# Designing a minibinder for a Brachionus BTB domain

Our target was a potassium channel tetramerisation-type BTB domain-containing protein from Brachionus.

Target sequence: MDAIEINVGGCIFTTSLNSLTKYNDSVFCKMVNGTHPIGKDKNNLPFIDRSPILFEYILQYLRTDQLDLHKLTNDQTVSLYKALLNEARFYNLKTMIFFLENKIRN

Starting binder: GFNAADLKKELKKNKKKLKKWSKKVEAQGGPDSPDVEPEIRAEYEMADDQVAILKTMLRQLAESEARRAQQ

The predicted pose of the binder on its target:
């Protein structure tokens, strides 16, 4: 497995390059090809100034095409869907956006 | 997805950008000069950051390959 490190909100995440760049229109692919400039940290890792807690769900989606939220209450689930929708829009994850919009409406 | 060959291609492209903008920064007095135009400084810094990021990713991929070859 070809693993790389990425700094999200000060937390270091390790994932495969292939998983991270799974969706061609994502911010992650644009980061690699230079069409979405991002900063770096002191160790020259890509730095994304977003929530690391919410990024764990972004990685779950990138790895599995699914979100596992079954342990939350209804109120917590709706709030999380709205927060994740903001993140999915930031990362330009179109299928995740579609899924979350449907969950919020229904 | 992206692979190491894709990263090497992007690194080469961004090294050319960095060389171009580095020449413009030096023409205005160097990276520490207050005379460097903000737009030129921004382009230089973006290219420099991009080169550093891509080199780090390629190093990490090479380290993973070396560990597998040593098994």
């Amino acid at each position: 497995m070809d693993a790389i490190e990425i700094n999200v909100g000060g937390c270091i995440f390790t994932t495969s390059l292939n998983s991270l760049t799974k969706y061609n229109d994502s911010v992650f692919c644009k980061m690699v090809n230079g069409t979405h400039p991002i900063g770096k940290d002191k160790n020259n890792l890509p730095f994304i100034d977003r929530s690391p807690i919410l990024f764990e769900y972004i990685l779950q989606y990138l790895r599995t095409d699914q979100l596992d939220l079954h342990k939350l209450t209804n109120d917590q689930t709706v709030s999380l869907y709205k927060a994740l929708l903001n993140e999915a829009r930031f990362y330009n994850l179109k299928t995740m956006i579609f899924f979350l919009e449907n969950k919020i409406r229904n | 997805g992206f692979n190491a060959a894709d990263l090497k291609k992007e690194l080469k492209k961004n090294k050319k950008k960095l060389k171009k903008w580095s020449k413009k920064v030096e023409a205005q007095g160097g990276p520490d000069s207050p005379d460097v135009e903000p737009e030129i400084r921004a382009e230089y810094e973006m290219a420099d950051d991009q080169v550093a990021i891509l080199k780090t990713m390629l190093r990490q991929l090479a380290e993973s390959e070396a560990r597998r070859a040593q098994q």

Every structure and binding outcome here was predicted by modelling binder and target together, and none was measured.

## 1. E10F and R68Q

We begin with E10F and R68Q, which together were predicted to impair binding severely. In the starting design, our baseline, Glu10 in the first helix lay against target Val32 and Asn33. Arg68 in the second bonded to the target's Met1 backbone and formed a salt bridge with its Asp2. The variant had no reliable pose, leaving the cause open.

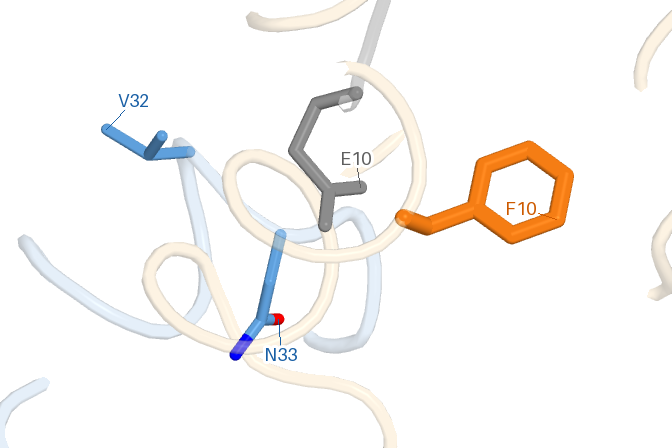
E10F overlaid on the earlier pose near target Val32 and Asn33, with the old side chain gray, the new one orange and target residues blue. Dashes in these pictures mark polar contacts in a single prediction; a bond that most other predictions lack is treated as absent in the text.

## 2. K13L and I53F

K13L with I53F was predicted to be deleterious. Binder Lys13 had made no lasting contact, while Ile53, midway along the second helix, rested on target Lys40 and Pro46. A ring might fit differently there, but the model could not place this variant with confidence.

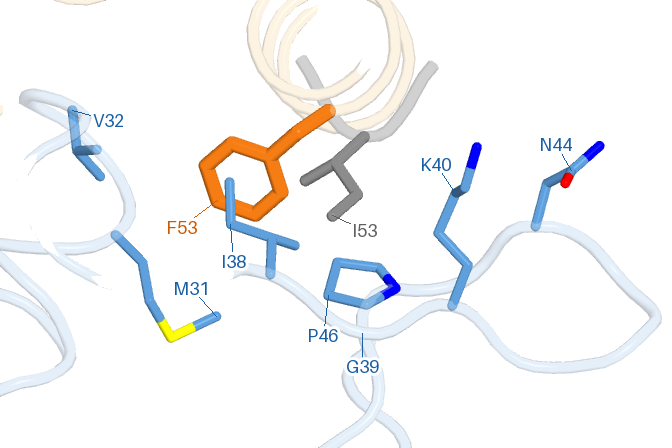
I53F among target Ile38, Lys40 and Pro46.

## 3. E10H and L61R

Combining E10H with L61R was predicted to be strongly deleterious. Binder Leu61 had covered target Asp2 and Ile4, and charged arginine may suit that isoleucine poorly. However, position 10 changed too, and no dependable pose emerged to separate the effects.

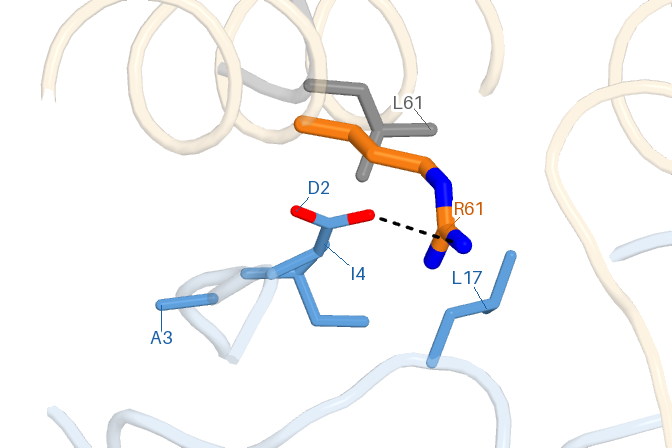
L61R beside target Asp2 and Ile4.

## 4. F2Y and L61I

F2Y and L61I were predicted to improve binding, and both entered the baseline. In the binder's opening loop, Tyr2 kept phenylalanine's packing against target Leu17, Thr21, Cys29 and Val32, and its backbone bond to Thr21. It added a hydrogen bond to target Asn33, something its hydroxyl makes possible. Binder Ile61 kept leucine's partners, although Arg68 lost its salt bridge. The new bond is a plausible explanation, but neither change was tested alone.

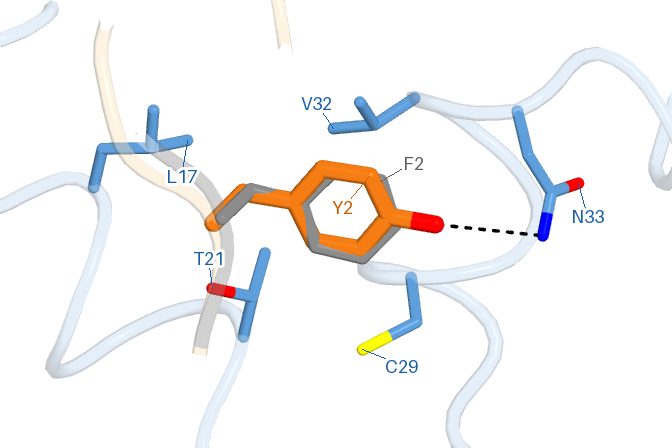
F2Y with target Leu17, Thr21, Cys29, Val32 and Asn33.

## 5. Y2T and Q60K

Next came Y2T with Q60K, predicted to impair binding greatly. Threonine is too small to replace the binder's Tyr2 ring, and lysine altered Gln60, which had hydrogen-bonded to both the backbone and side chain of target Glu5. The variant's pose was uncertain, so either could have mattered.

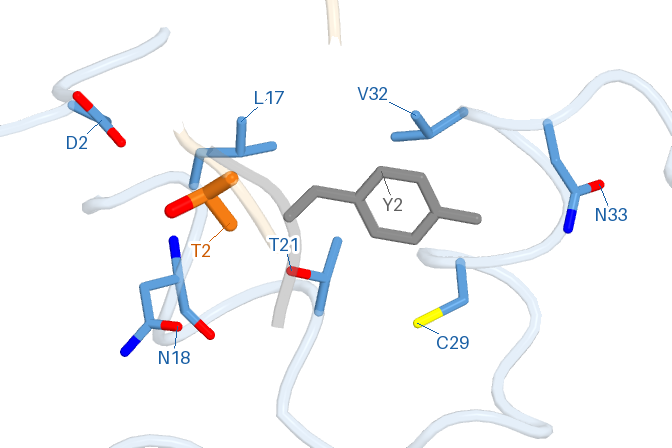
Y2T overlaid on the earlier pose near target Leu17, Thr21 and Val32.

## 6. Q60K and S64F

Paired with S64F, Q60K was predicted to be roughly neutral, and neither was kept. Binder Lys60 traded glutamine's hydrogen bonds for a salt bridge with target Glu5, while Phe64 settled against target Ala3, which serine had only grazed. Since lysine was tolerated here, losing the tyrosine probably hurt the previous variant.

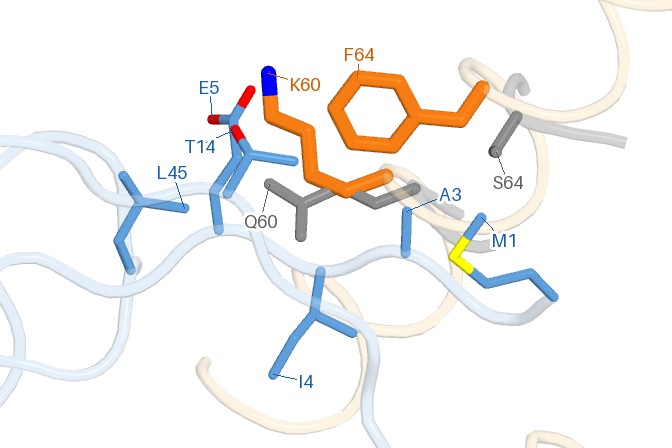
Q60K and S64F near target Ala3, Ile4 and Glu5.

## 7. E10F and R68Y

E10F with R68Y was predicted to improve binding greatly, giving us a new baseline. Binder Phe10 covered target Val32 and Asn33, where glutamate now reached only Asn33. Tyr68 gave up arginine's contact with target Met1. Elsewhere, binder Asp49 gained a salt bridge with target Lys40, and binder Glu65 no longer sat near the like-charged target Asp2.

A ring against valine makes chemical sense, but remember that E10F also appeared in the first variant. Its value apparently depended on position 68 or the changes kept since.

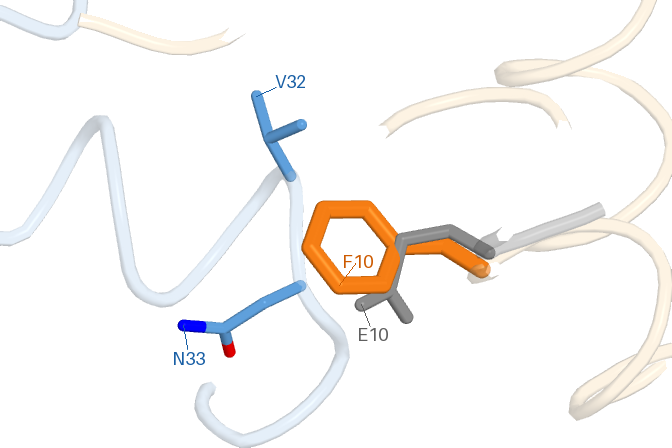
E10F beside target Val32 and Asn33.

## 8. I53L and S64R

Binding was predicted to be impaired by I53L with S64R. Binder Ile53 had touched target Ile38, Lys40 and Pro46, whereas leucine kept only Pro46. Binder Arg64 reached target Ala3 but lost serine's bond to the Met1 backbone. Side-chain shape and that bond may both have counted.

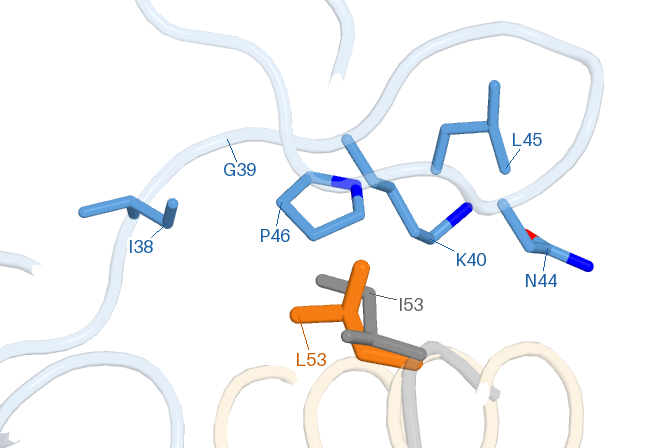
I53L among target Ile38, Lys40 and Pro46.

## 9. N3H and Q50R

N3H and Q50R were together predicted to be about neutral, so the baseline stood. In the binder's loop, His3 picked up target Asn18. In its second helix, Gln50 had bonded to the backbone of target Met31 and Val32; arginine kept the first bond and leaned on target Gly34 and Ile38. Gains and losses perhaps cancelled.

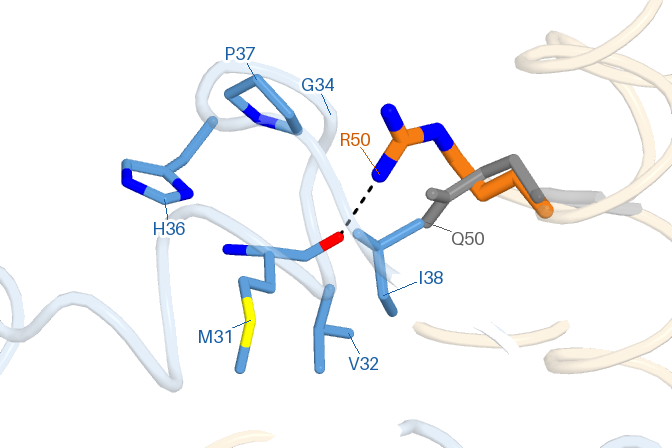
Q50R near target Met31, Val32, Gly34 and Ile38.

## 10. M46Q and M57W

M46Q with M57W was predicted to be beneficial, and we carried both forward. In the second helix, Met57 had touched target Ile4, Val32 and Pro46. Tryptophan kept those, reached target Leu17 and Leu20, and bonded to the Glu5 backbone. Its large ring and NH group seem well matched to a hydrophobic patch with a polar edge. Binder Gln46 also gained contact with target Pro37 and may share the credit.

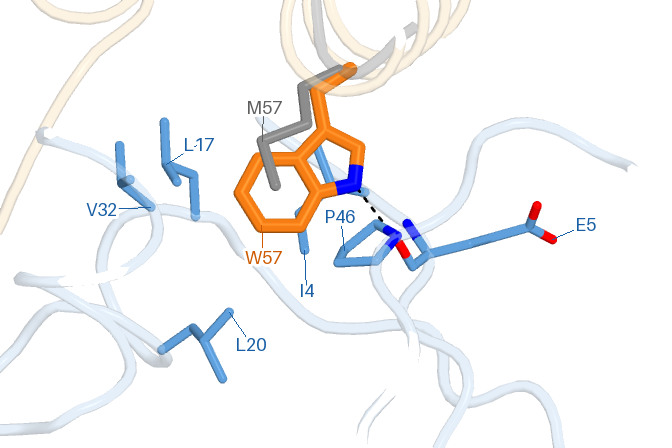
M57W with target Ile4, Glu5, Leu17, Leu20, Val32 and Pro46.

## 11. W57M and S64N

Restoring methionine through W57M, alongside S64N, was predicted to impair binding. Binder Met57 held only target Ile4 and Pro46, while Asn64 moved serine's backbone hydrogen bond from target Met1 to Ala3. That supports tryptophan's importance, although the second change prevents a clean test.

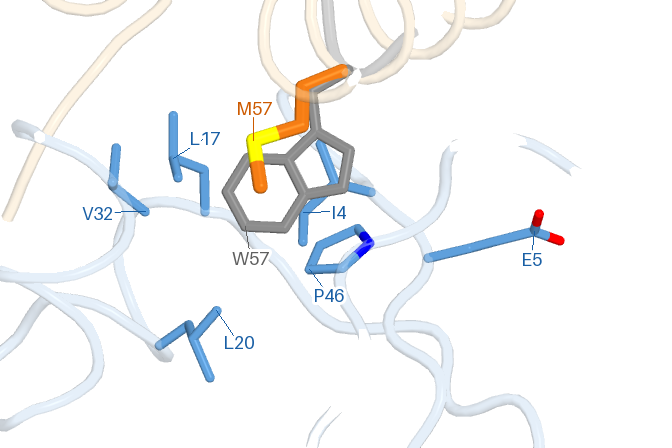
W57M among target Ile4, Leu17, Leu20 and Pro46.

## 12. G1E and I61H

For G1E with I61H, the predicted effect was deleterious. At the binder's tip, Glu1 exchanged a bond to target Asn18 for bonds to Thr21 and Asn24. Binder His61 bonded to target Asp2 but left Ile4. Those polar gains may not have repaid the lost hydrophobic contact.

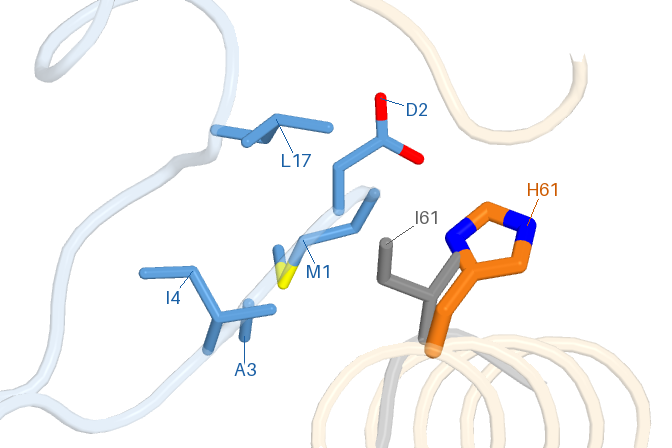
I61H beside target Asp2 and Ile4.

## 13. N3G and Q60R

N3G and Q60R were predicted to impair binding. Binder position 3 remained peripheral. Arg60 formed a salt bridge with target Glu5 but lost glutamine's hydrogen bonds and packing, and binder Trp57 slipped off target Leu20. Lysine had been tolerated in an earlier baseline, so positive charge alone seems an unlikely explanation.

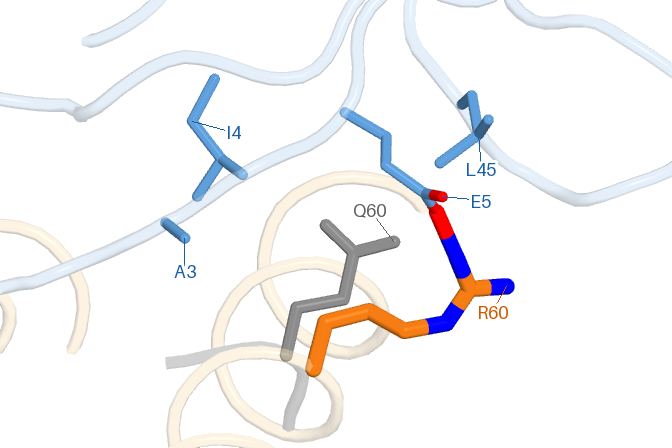
Q60R near target Ile4 and Glu5.

## 14. L54T and Q60R

With L54T as its partner, Q60R was predicted to be highly deleterious. The salt bridge returned, but binder Trp57 now lost both target Leu17 and Leu20. Binder Leu54 had only brushed target Val32, so it may have mattered indirectly, supporting a helix that threonine favors less.

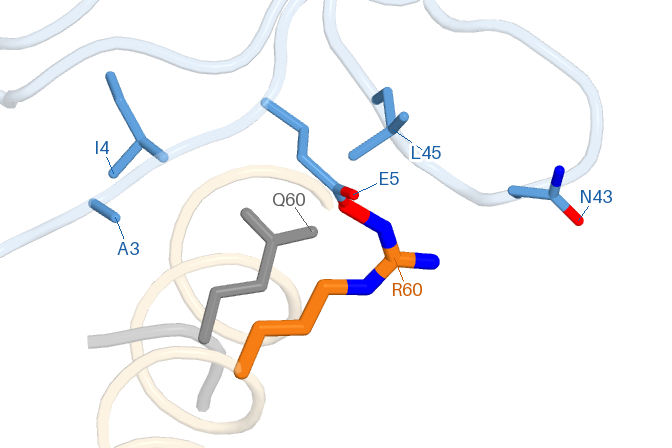
Q60R with target Ala3, Ile4 and Glu5.

## 15. D49E and W57R

A large impairment of binding was predicted for D49E with W57R. The first change lengthened the binder's acid beside target Lys40, and the second put a charge where tryptophan had met hydrophobic residues. The latter looks more costly, but without a trustworthy pose that remains an inference.

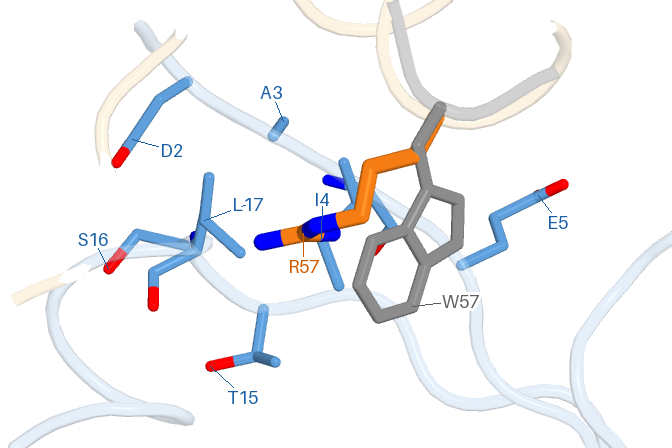
W57R overlaid on the earlier pose near target Ile4, Glu5 and Leu17.

## 16. I53Y and Q60M

I53Y with Q60M was predicted to be deleterious. Binder Tyr53 left target Lys40, reached Ile38 and Leu45, and bonded to the Met31 backbone. Binder Met60 spread across target Ile4, Glu5 and Leu45 but could not reproduce glutamine's hydrogen bonds. The extra packing perhaps failed to offset their loss.

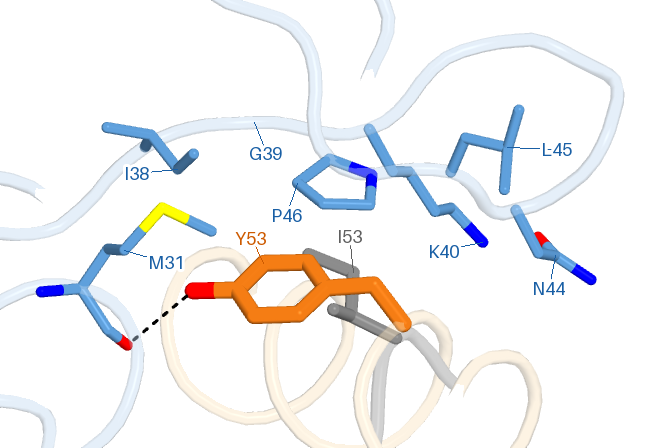
I53Y among target Met31, Ile38, Leu45 and Pro46.

## 17. L7H and D49F

Together, L7H and D49F were predicted to impair binding sharply. Binder Phe49 extended aspartate's contact with target Lys40 to Ile38 and Asn44. In the first helix, however, His7 loosened leucine's hold on target Leu17, and nearby binder Tyr2 lost that contact and both hydrogen bonds. Leu7 may have helped position the loop.

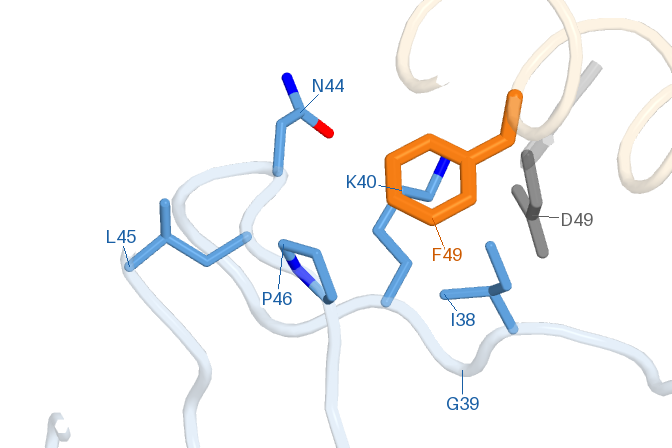
D49F near target Ile38, Lys40 and Asn44.

## 18. Q50E and W57Y

Q50E with W57Y was predicted to be strongly deleterious. Binder Glu50 lost both bonds to the target backbone, plausibly because glutamate lacks glutamine's donor group. Binder Tyr57 kept the bond to target Glu5 but no longer reached Leu17, Leu20 or Val32, suggesting that a smaller ring left the patch underfilled.

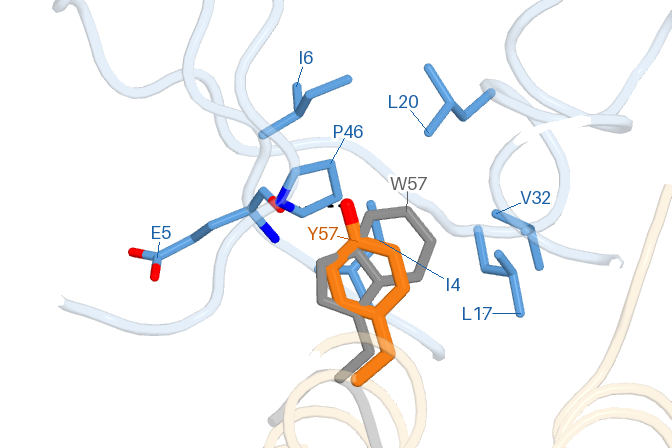
W57Y with target Ile4, Glu5, Leu17, Leu20 and Val32.

## What the predictions favor

The best design was variant 10, carrying F2Y, E10F, M46Q, M57W, L61I and R68Y. It had a confidently modelled interface and was predicted to bind far better than the start.

Final binder: GYNAADLKKFLKKNKKKLKKWSKKVEAQGGPDSPDVEPEIRAEYEQADDQVAILKTWLRQIAESEARYAQQ

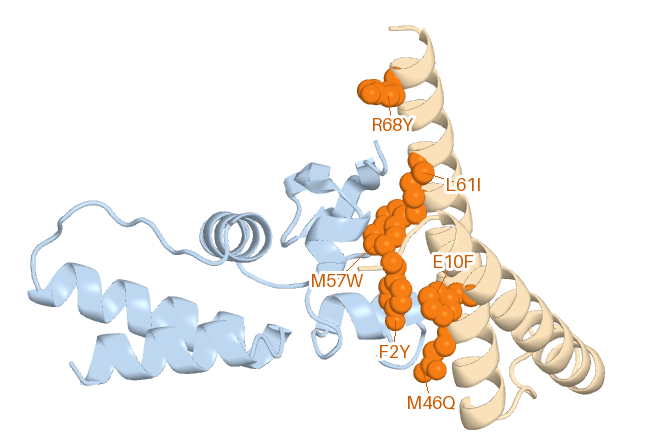
The final complex, with the target pale blue, the binder pale orange and side chains that differ from the start as orange spheres.

Because changes came in pairs, each preference is an inference. The predictions favor covering the target's hydrophobic surface around Ile4, Leu17, Leu20 and Val32, using tryptophan at binder position 57, tyrosine at 2, leucine at 7 and isoleucine at 61. Phenylalanine at 10 suited this surface when accompanied by tyrosine at 68.

Along the binder's second helix, they favor isoleucine at 53 against target Lys40 and Pro46, and glutamines at 50 and 60 to bond with the target backbone at Met31, Val32 and Glu5. Arg50 and Lys60 were tolerated without a predicted gain.

They argue against smaller or charged residues at binder positions 2 and 57, polar replacements at 7, 54 and 61, and giving up hydrogen bonds to the target backbone merely for more packing or a salt bridge.